The target is a YceI-like domain-containing protein from Verrucomicrobiaceae.

Target sequence: MKLSFAFLTTVAVIVGLQQPTHAQSITQWNGSASITFAGTSTLHDWSGSVKAQPFITSVGMSDAAKPSSIKARVEVKAAEMDTKESKRDENMRKALRASDHPLVVGDIDTQFSHLTPGIGATPQVLPFNLVIMGKSQSSVATISNWKQKGDSASFEMDFDVSMKTYSIRVPSVMLVIRVGDVVKVHAKVTLEKVNA

Starting binder, the first parent sequence: GETLAEIIAALKRFLARRLREARRSGSEDALSEDDEENRRYFRRLYRRLARALGPEYSQDEIDELVKEIGRDAFQELR

The two are predicted to dock like this:
């Protein structure tokens, strides 16, 4: 009795269907930030600057190849903050307990649409977490001056920091000379795409 | 113009007044930057002191001098 060969072409046709799999991609960008900060006191206003440590920004891409998410950890060394006055810098490092908490950290993990220019006059607002002296608080920055050309992008951030919220203690002098609670922060951010 | 000694005396009188106000109220919060007129006057005195001392004095040095004047005013109230 001879065995007939039967073709099982039905299974081969099913396997011939397109395999779905456009996996979302992540685009990495080298980041830098120049940061200025300003405050008040009884005697005068004061200001300072610092550069962030170099950081990586991860941008998630949607199925339509458009930016959908953004994630970054931005670190600032408290010891590198510079107010142009050595005594003020020393007092600031003491107030921040810089030896125990050497880093101020900004954590961004949100939708990319927070960075795109506002349509009309509405400013864009970026939620992030700010960690000072090991305390993490939710913060919101105003985004402005978004610019992108090819593999380069830049923008500016503005946000306020309440020292009382972080339990940053700056002693008054004789109850009369005090530092104002709110520090205004301005950052200029530059991103450069990493080519794989 | 106004001498350095005259400016220091004005600062000492102002700080002594503010310290007496603090002692009568019994509250640290009463002496924060809660009075814009007093803040503006204090900052004017600070600027006059800075001008009289000249550019060789840093902001840190001027701040420490103002604190020393305040300590002298506080000691006289004890």
């Amino acid at each position: 009795m001879k065995l007939s060969f039967a073709f099982l072409t039905t299974v081969a046709v099913i396997v011939g269907l397109q395999q779905p799999t456009h996996a979302q991609s992540i685009t990495q960008w080298n980041g830098s930030a120049s940061i200025t900060f300003a405050g008040t006191s009884t005697l005068h206003d004061w200001s300072g600057s610092v550069k962030a440590q170099p950081f990586i920004t991860s941008v998630g891409m949607s199925d339509a190849a458009k930016p959908s998410s953004i994630k970054a950890r931005v670190e600032v060394k408290a010891a590198e903050m510079d107010t142009k006055e050595s005594k003020r810098d020393e007092n600031m490092r003491k107030a921040l307990r810089a030896s125990d908490h050497p880093l101020v950290v900004g954590d961004i993990d949100t939708q990319f649409s927070h960075l795109t220019p506002g349509i009309g006059a509405t400013p864009q607002v970026l939620p992030f977490n700010l960690v000072i002296m090991g305390k993490s608080q939710s913060s919101v920055a105003t985004i402005s001056n978004w610019k992108q050309k090819g593999d380069s992008a830049s923008f500016e951030m503005d946000f306020d920091v309440s020292m009382k919220t972080y339990s940053i203690r700056v002693p008054s002098v004789m109850l009369v000379i005090r530092v104002g609670d709110v520090v205004k922060v301005h950052a200029k951010v530059t991103l450069e795409k990493v080519n794989a | 113009g106004e001498t350095l000694a005259e400016i220091i005396a004005a600062l000492k009188r102002f700080l002594a007044r503010r310290l007496r106000e603090a002692r009568r109220s019994g509250s640290e919060d009463a002496l924060s930057e809660d009075d814009e007129e007093n803040r503006r006057y204090f900052r004017r005195l600070y600027r006059r002191l800075a001008r009289a001392l000249g550019p060789e004095y840093s902001q840190d040095e001027i701040d420490e001098l103002v604190k020393e004047i305040g300590r002298d005013a506080f000691q006289e109230l004890r």

Every structure and binding effect described here is a computational prediction; nothing was measured in the lab.

The first candidate combines Glu33Ala and Gly70Lys. In the parent sequence, Glu33 sits in the loop between helices 1 and 2 and has no steady contact with the target, while Gly70, on helix 3, only grazes the target's Met174. The Glu33Ala, Gly70Lys variant is predicted to show much weaker binding than the parent sequence, which stays in place. The model finds no reliable placement for this complex, so there are no new contacts to read. One possible reason is that Lys70 puts a charge next to a greasy part of the target, but the two changes can't be separated.

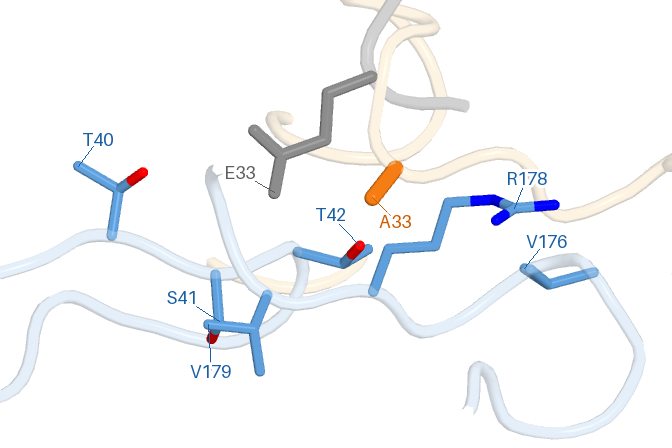
Glu33Ala laid onto the parent's pose, with the old side chain in gray, the new one in orange and target residues including Thr42, Val176 and Arg178 in blue. In every panel, a dashed line is a polar contact in that particular model; a bond that most other predictions lack is treated as absent in the text.

The next candidate pairs Glu28Tyr with Glu33Tyr, both in that same loop. Glu28 packs against the target's Leu175, and its backbone hydrogen-bonds to Arg178; Glu33 again touches nothing steadily. For binding to the target, the pair is predicted to be strongly detrimental, and the parent sequence is kept. Once more the model can't place the complex dependably. Both changes remove a negative charge, which may matter with the target's positive Arg178 in the area, though the contacts don't settle it.

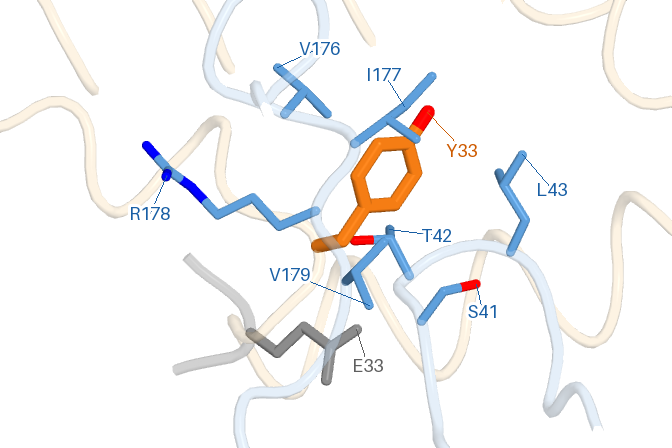
Glu33Tyr laid onto the parent's pose, near the target's Thr42, Val176, Ile177 and Arg178.

Now a single change: Glu68Arg, on helix 3, at a position with no steady target contact. In the presence of Glu68Arg, binding to the target appears greatly diminished in the model, so the parent sequence carries on. No trustworthy arrangement of the two proteins emerges. Since Glu68 doesn't touch the target, the contacts don't explain the result.

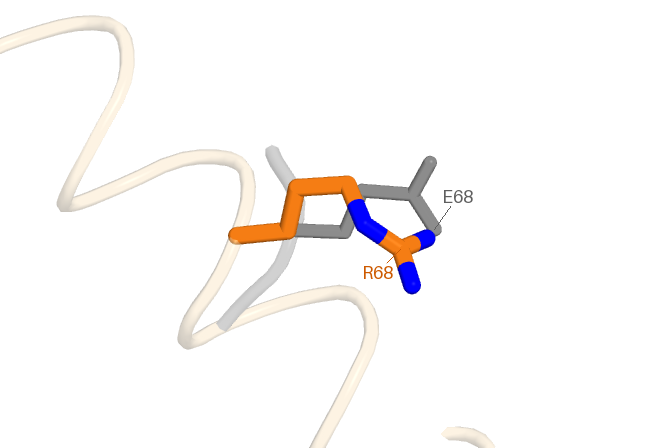
Glu68Arg on helix 3, with no target residue close enough to be drawn.

Phe42Met and Asp60Pro come next. Phe42, on helix 2, packs against the target's Thr42, Leu43 and Ile177. Asp60, on helix 3, is busier: its backbone hydrogen-bonds to Glu85, its side chain hydrogen-bonds to the backbone of Ser86 and Lys87, and it packs against Glu85 and Lys87, despite sharing a negative charge with Glu85. Under this pair, predicted affinity for the target goes down sharply, and neither change is kept. The complex has no dependable predicted pose. Proline can't offer aspartate's polar, charged side chain, a plausible cause of trouble, but the pair alone doesn't prove it.

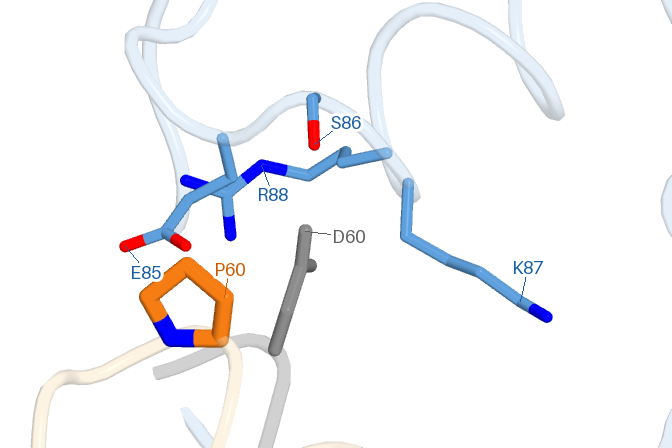
Asp60Pro laid onto the parent's pose, beside the target's Glu85, Ser86, Lys87 and Arg88.

Another candidate carries Ser32Pro, Lys67Ala and Gly70Val. Ser32 is a loop residue without steady contact, Lys67 packs against the target's Val173 from helix 3, and Gly70 still only grazes Met174. If the binder is edited this way, it is predicted to bind the target far more strongly, and all three changes enter the new parent sequence. Val70 now packs against Val173, Met174, Val176 and Ile177, Pro32 reaches Val176, and Ala67 keeps Val173. Phe42 and Phe74 also gain Val176, while Arg18, Leu19 and Glu28 each lose a packing contact. The likely reason is more nonpolar surface against a nonpolar patch, though the three changes share the credit.

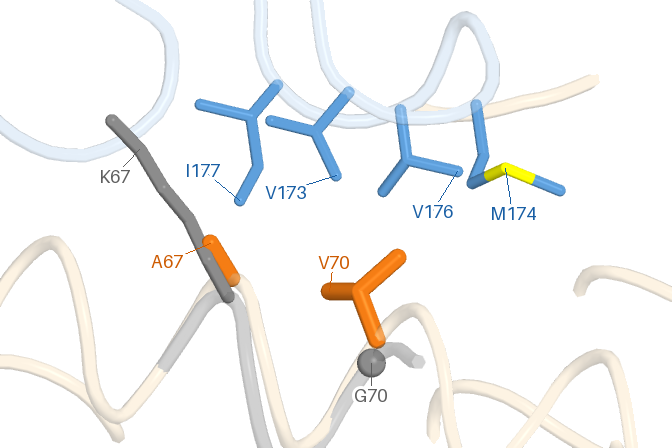
Gly70Val and Lys67Ala on helix 3, facing the target's Val173, Met174, Val176 and Ile177.

Phe42Met returns, this time alone. In the new parent, Phe42 packs against the target's Thr42, Leu43 and Val176. The Phe42Met variant is predicted to bind on par with the parent sequence, which is retained. Met42 keeps Thr42 and Leu43 but gives up Val176. Methionine is also nonpolar, which probably lets it stand in for the aromatic ring.

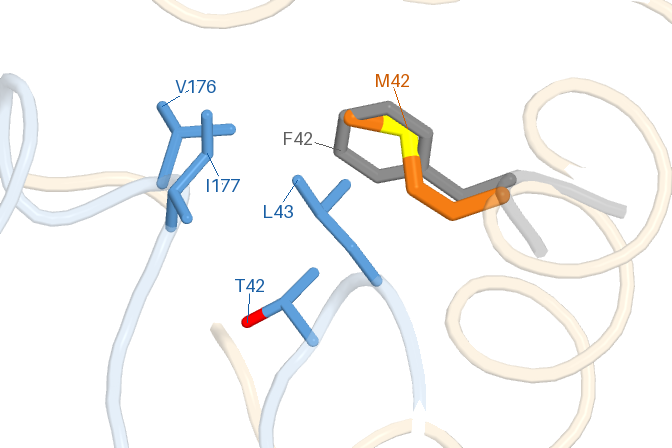
Phe42Met on helix 2, near the target's Thr42, Leu43, Val176 and Ile177.

Asp60Lys and Val70Ser arrive together. Asp60 holds the contacts described earlier, with its side chain now also hydrogen-bonding to the backbone of Arg88, and Val70 fills its nonpolar patch. For binding to the target, this pair is predicted to be severely detrimental, and both changes are dropped. The model again fails to settle on a placement. Lys60 would put a positive charge beside the target's Lys87 and Arg88, and Ser70 would put a small polar group in the greasy patch; either could hurt, and the test can't say which does.

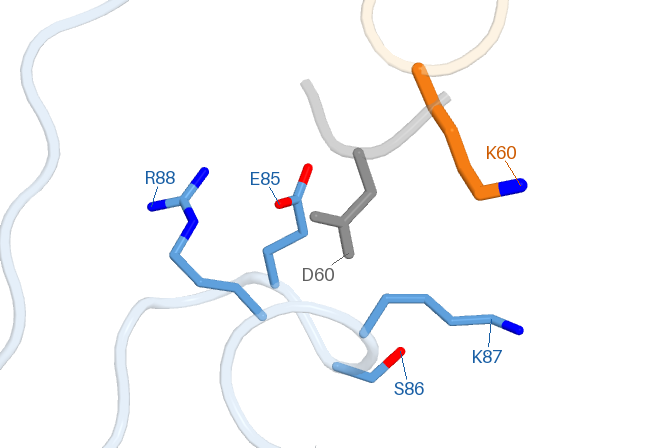
Asp60Lys laid onto the parent's pose, beside the target's Glu85, Ser86, Lys87 and Arg88.

Another triple follows: Tyr46Asn, Asp60Tyr and Ala67Asn. Tyr46, on helix 2, packs against the target's Leu43 and His44; Asp60 has its hydrogen bonds around Glu85 to Arg88; Ala67 packs against Val173. In the presence of these changes, binding to the target appears much diminished by prediction, and the parent sequence is unchanged. Asn46 makes only slight contact with Leu43. Tyr60 packs against Glu85, Lys87 and Arg88 and hydrogen-bonds to Asn91, but Asp60's former hydrogen bonds are gone, as are those of neighboring Gln59 to Glu85 and Arg88. Asn67 still packs against Val173. The lost polar contacts probably matter, without singling out one change.

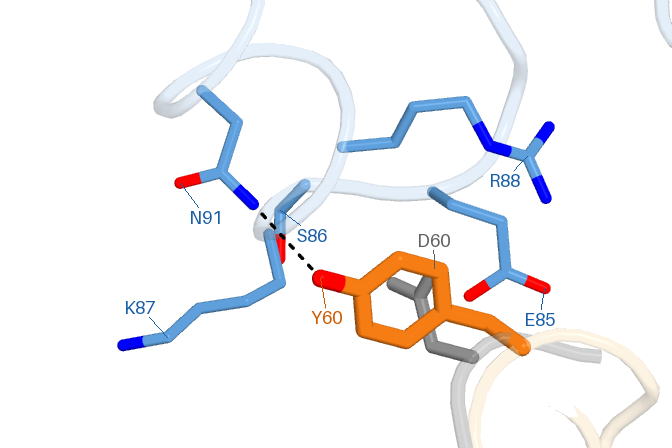
Asp60Tyr on helix 3, near the target's Glu85, Lys87, Arg88 and Asn91.

Ala30Pro is a lone change in the loop after helix 1, where Ala30 has no steady contact with the target. Under Ala30Pro, predicted affinity for the target goes up, and the change joins the parent sequence. Pro30 packs against Val176, and nearby Asp29 forms a salt bridge with the target's Arg178, while the binder's Arg39 ends up close to that same positive charge. Proline's extra nonpolar surface is a reasonable explanation.

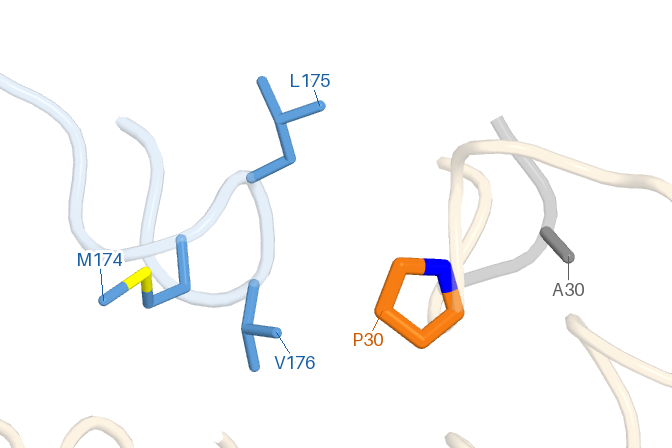
Ala30Pro in the loop, near the target's Met174, Leu175 and Val176.

The next candidate joins Arg39Tyr and Val70Ile. Arg39, on helix 2, hydrogen-bonds to the target's Thr42 and sits near like-charged Arg178; Val70 packs against Val173, Met174, Val176 and Ile177. If the binder takes on both changes, it is expected to bind the target less strongly, so neither is kept. Tyr39 hydrogen-bonds to the backbone of Ser41 and Thr42 and packs against Thr42, and Ile70 keeps all four of valine's partners. These contacts look sound, so they don't explain the drop.

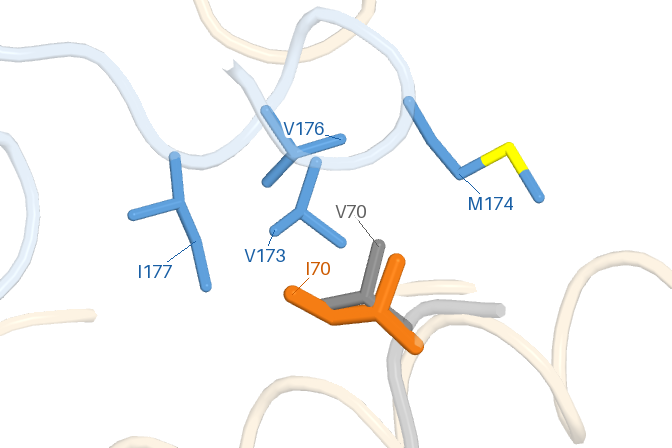
Val70Ile on helix 3, against the target's Val173, Met174, Val176 and Ile177.

Leu19Phe and Phe42Leu are tried as a pair. Leu19, on helix 1, has no steady contact in the current parent, while Phe42 packs against the target's Thr42, Leu43, Val176 and Ile177. The Leu19Phe, Phe42Leu variant is predicted to show stronger binding than the parent sequence, and both changes are carried forward. Phe19 packs against Met174 and Val176, and Pro30 adds Leu175. In exchange, Leu42 keeps only Leu43, and Phe74 loses Val176. The larger aromatic side chain at position 19 may more than repay what position 42 gives up, but the two were not tested apart.

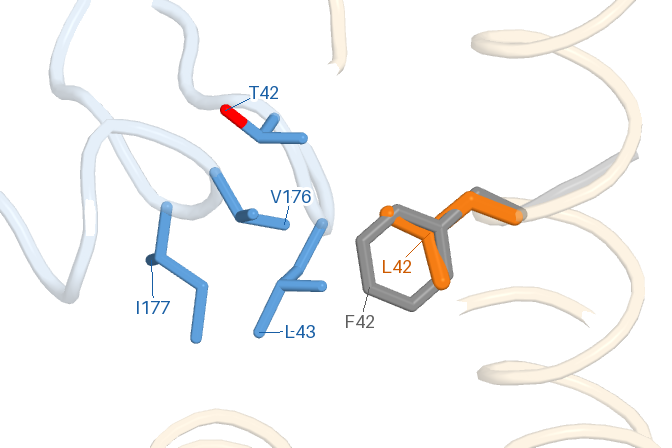
Phe42Leu on helix 2, near the target's Thr42, Leu43, Val176 and Ile177.

Arg51Ala, Ile69Leu and Asp72Glu all fall at helical positions without steady target contact. For binding to the target, the trio is predicted to be roughly neutral, and the parent sequence remains. None of the new residues gains a steady contact, which fits the small effect.

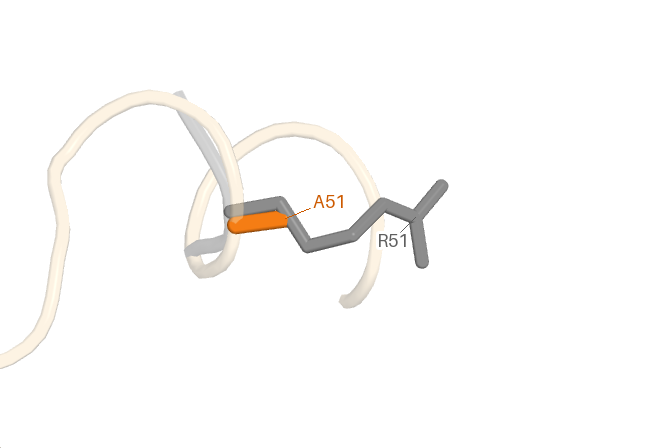
Arg51Ala on helix 2, with no target residue close enough to be drawn.

Glu68Arg is back, now with Leu77Val near the end of helix 3. Neither original residue touches the target steadily. In the presence of both changes, binding to the target appears about unchanged in the model, and they are not adopted. The new residues make no steady contact either. Glu68Arg looked very harmful in the starting design, so its predicted effect seems to depend on the surrounding sequence.

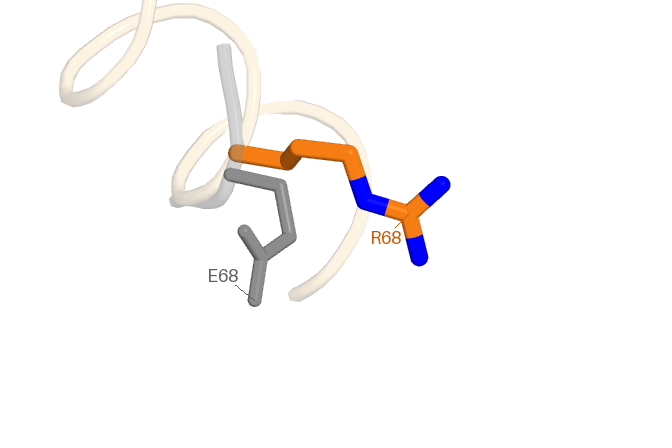
Glu68Arg on helix 3 of the current parent, with no target residue close enough to be drawn.

Phe19Ser and Asp63Glu come as a pair. Phe19 packs against the target's Met174 and Val176; Asp63, on helix 3, packs against and hydrogen-bonds to His44. Under these changes, predicted affinity for the target falls steeply, and the parent sequence stands. Ser19 has no steady contact, and Pro30 loses Leu175 and Val176. Glu63 keeps its hydrogen bond to His44 and adds packing on Leu43. The contacts therefore point toward the loss of the nonpolar ring at position 19, without proving it.

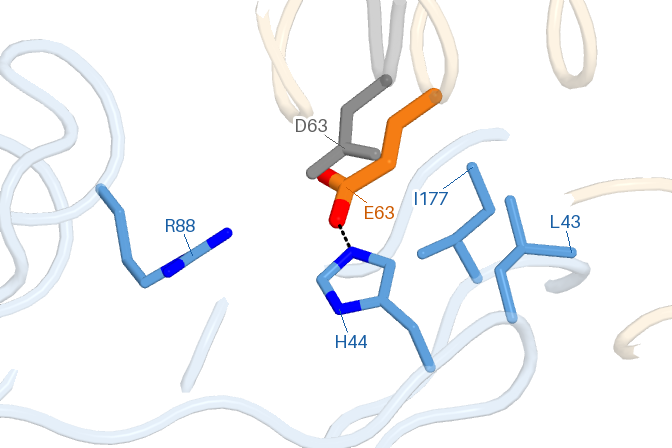
Asp63Glu on helix 3, near the target's Leu43, His44, Arg88 and Ile177.

The next candidate has Leu31Ser, Tyr46Trp and Val66Ala. Leu31's backbone hydrogen-bonds to the target's Arg178, Tyr46 packs against Leu43 and His44, and Val66, on helix 3, packs against Leu43. If the binder is edited in these three places, it is predicted to bind the target far less strongly, and none of them is kept. Ser31 has no steady contact, and Ala66 makes only slight contact with Leu43 and Ile177. Trp46 keeps both of tyrosine's partners. Phe19 and Pro30 also lose packing contacts. Less nonpolar surface is a fair inference, but the blame can't be divided.

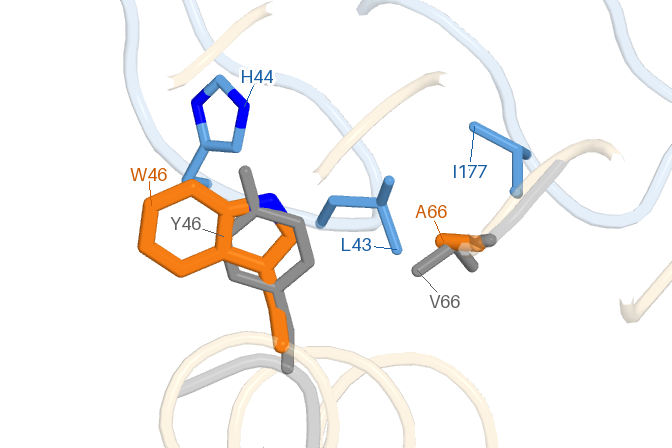
Tyr46Trp and Val66Ala, near the target's Leu43, His44 and Ile177.

The best design overall is therefore the parent sequence carrying Leu19Phe, Ala30Pro, Ser32Pro, Phe42Leu, Lys67Ala and Gly70Val, and it is predicted to bind far better than the starting binder.

Final binder: GETLAEIIAALKRFLARRFREARRSGSEDPLPEDDEENRRYLRRLYRRLARALGPEYSQDEIDELVAEIVRDAFQELR

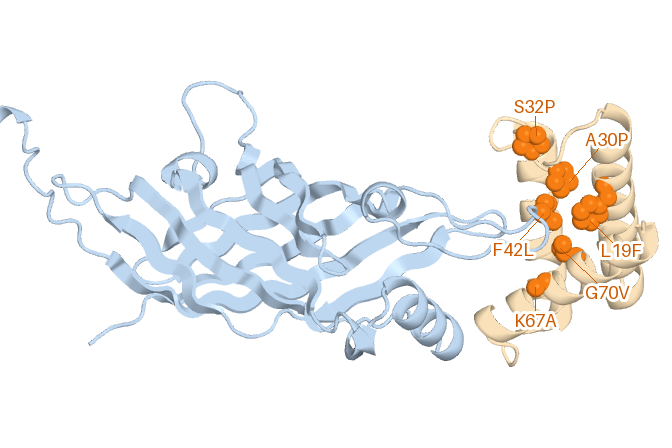
The whole final complex, with the target in pale blue, the binder in pale orange and the side chains that differ from the start as orange spheres.

What does this target want from a binder? The predictions favor nonpolar side chains against the stretch from Val173 to Ile177. Position 70 suits valine: the sets that put lysine or serine there do poorly, and isoleucine brings no evident gain. Position 19 appears to favor phenylalanine over serine, and proline at position 30 is the one gain tied to a single change. Position 42 accepts phenylalanine or methionine about equally, and leucine works alongside Phe19.

Around Glu85 to Arg88, the predictions favor keeping Asp60, with its hydrogen bonds, and its neighbor Gln59. Proline, lysine and tyrosine at position 60 all appear in sets with much weaker predicted binding, though never alone. Near His44, an acidic residue at position 63 keeps its hydrogen bond whether it is aspartate or glutamate, while Tyr46 and Val66 are best left alone until they are tested singly.

The things to avoid, as far as the predictions go, are polar or charged groups facing the nonpolar stretch and the loss of Asp60's polar contacts. Positions away from the interface deserve some care too: Glu68Arg suggests that a residue touching nothing can matter in one background and hardly at all in another.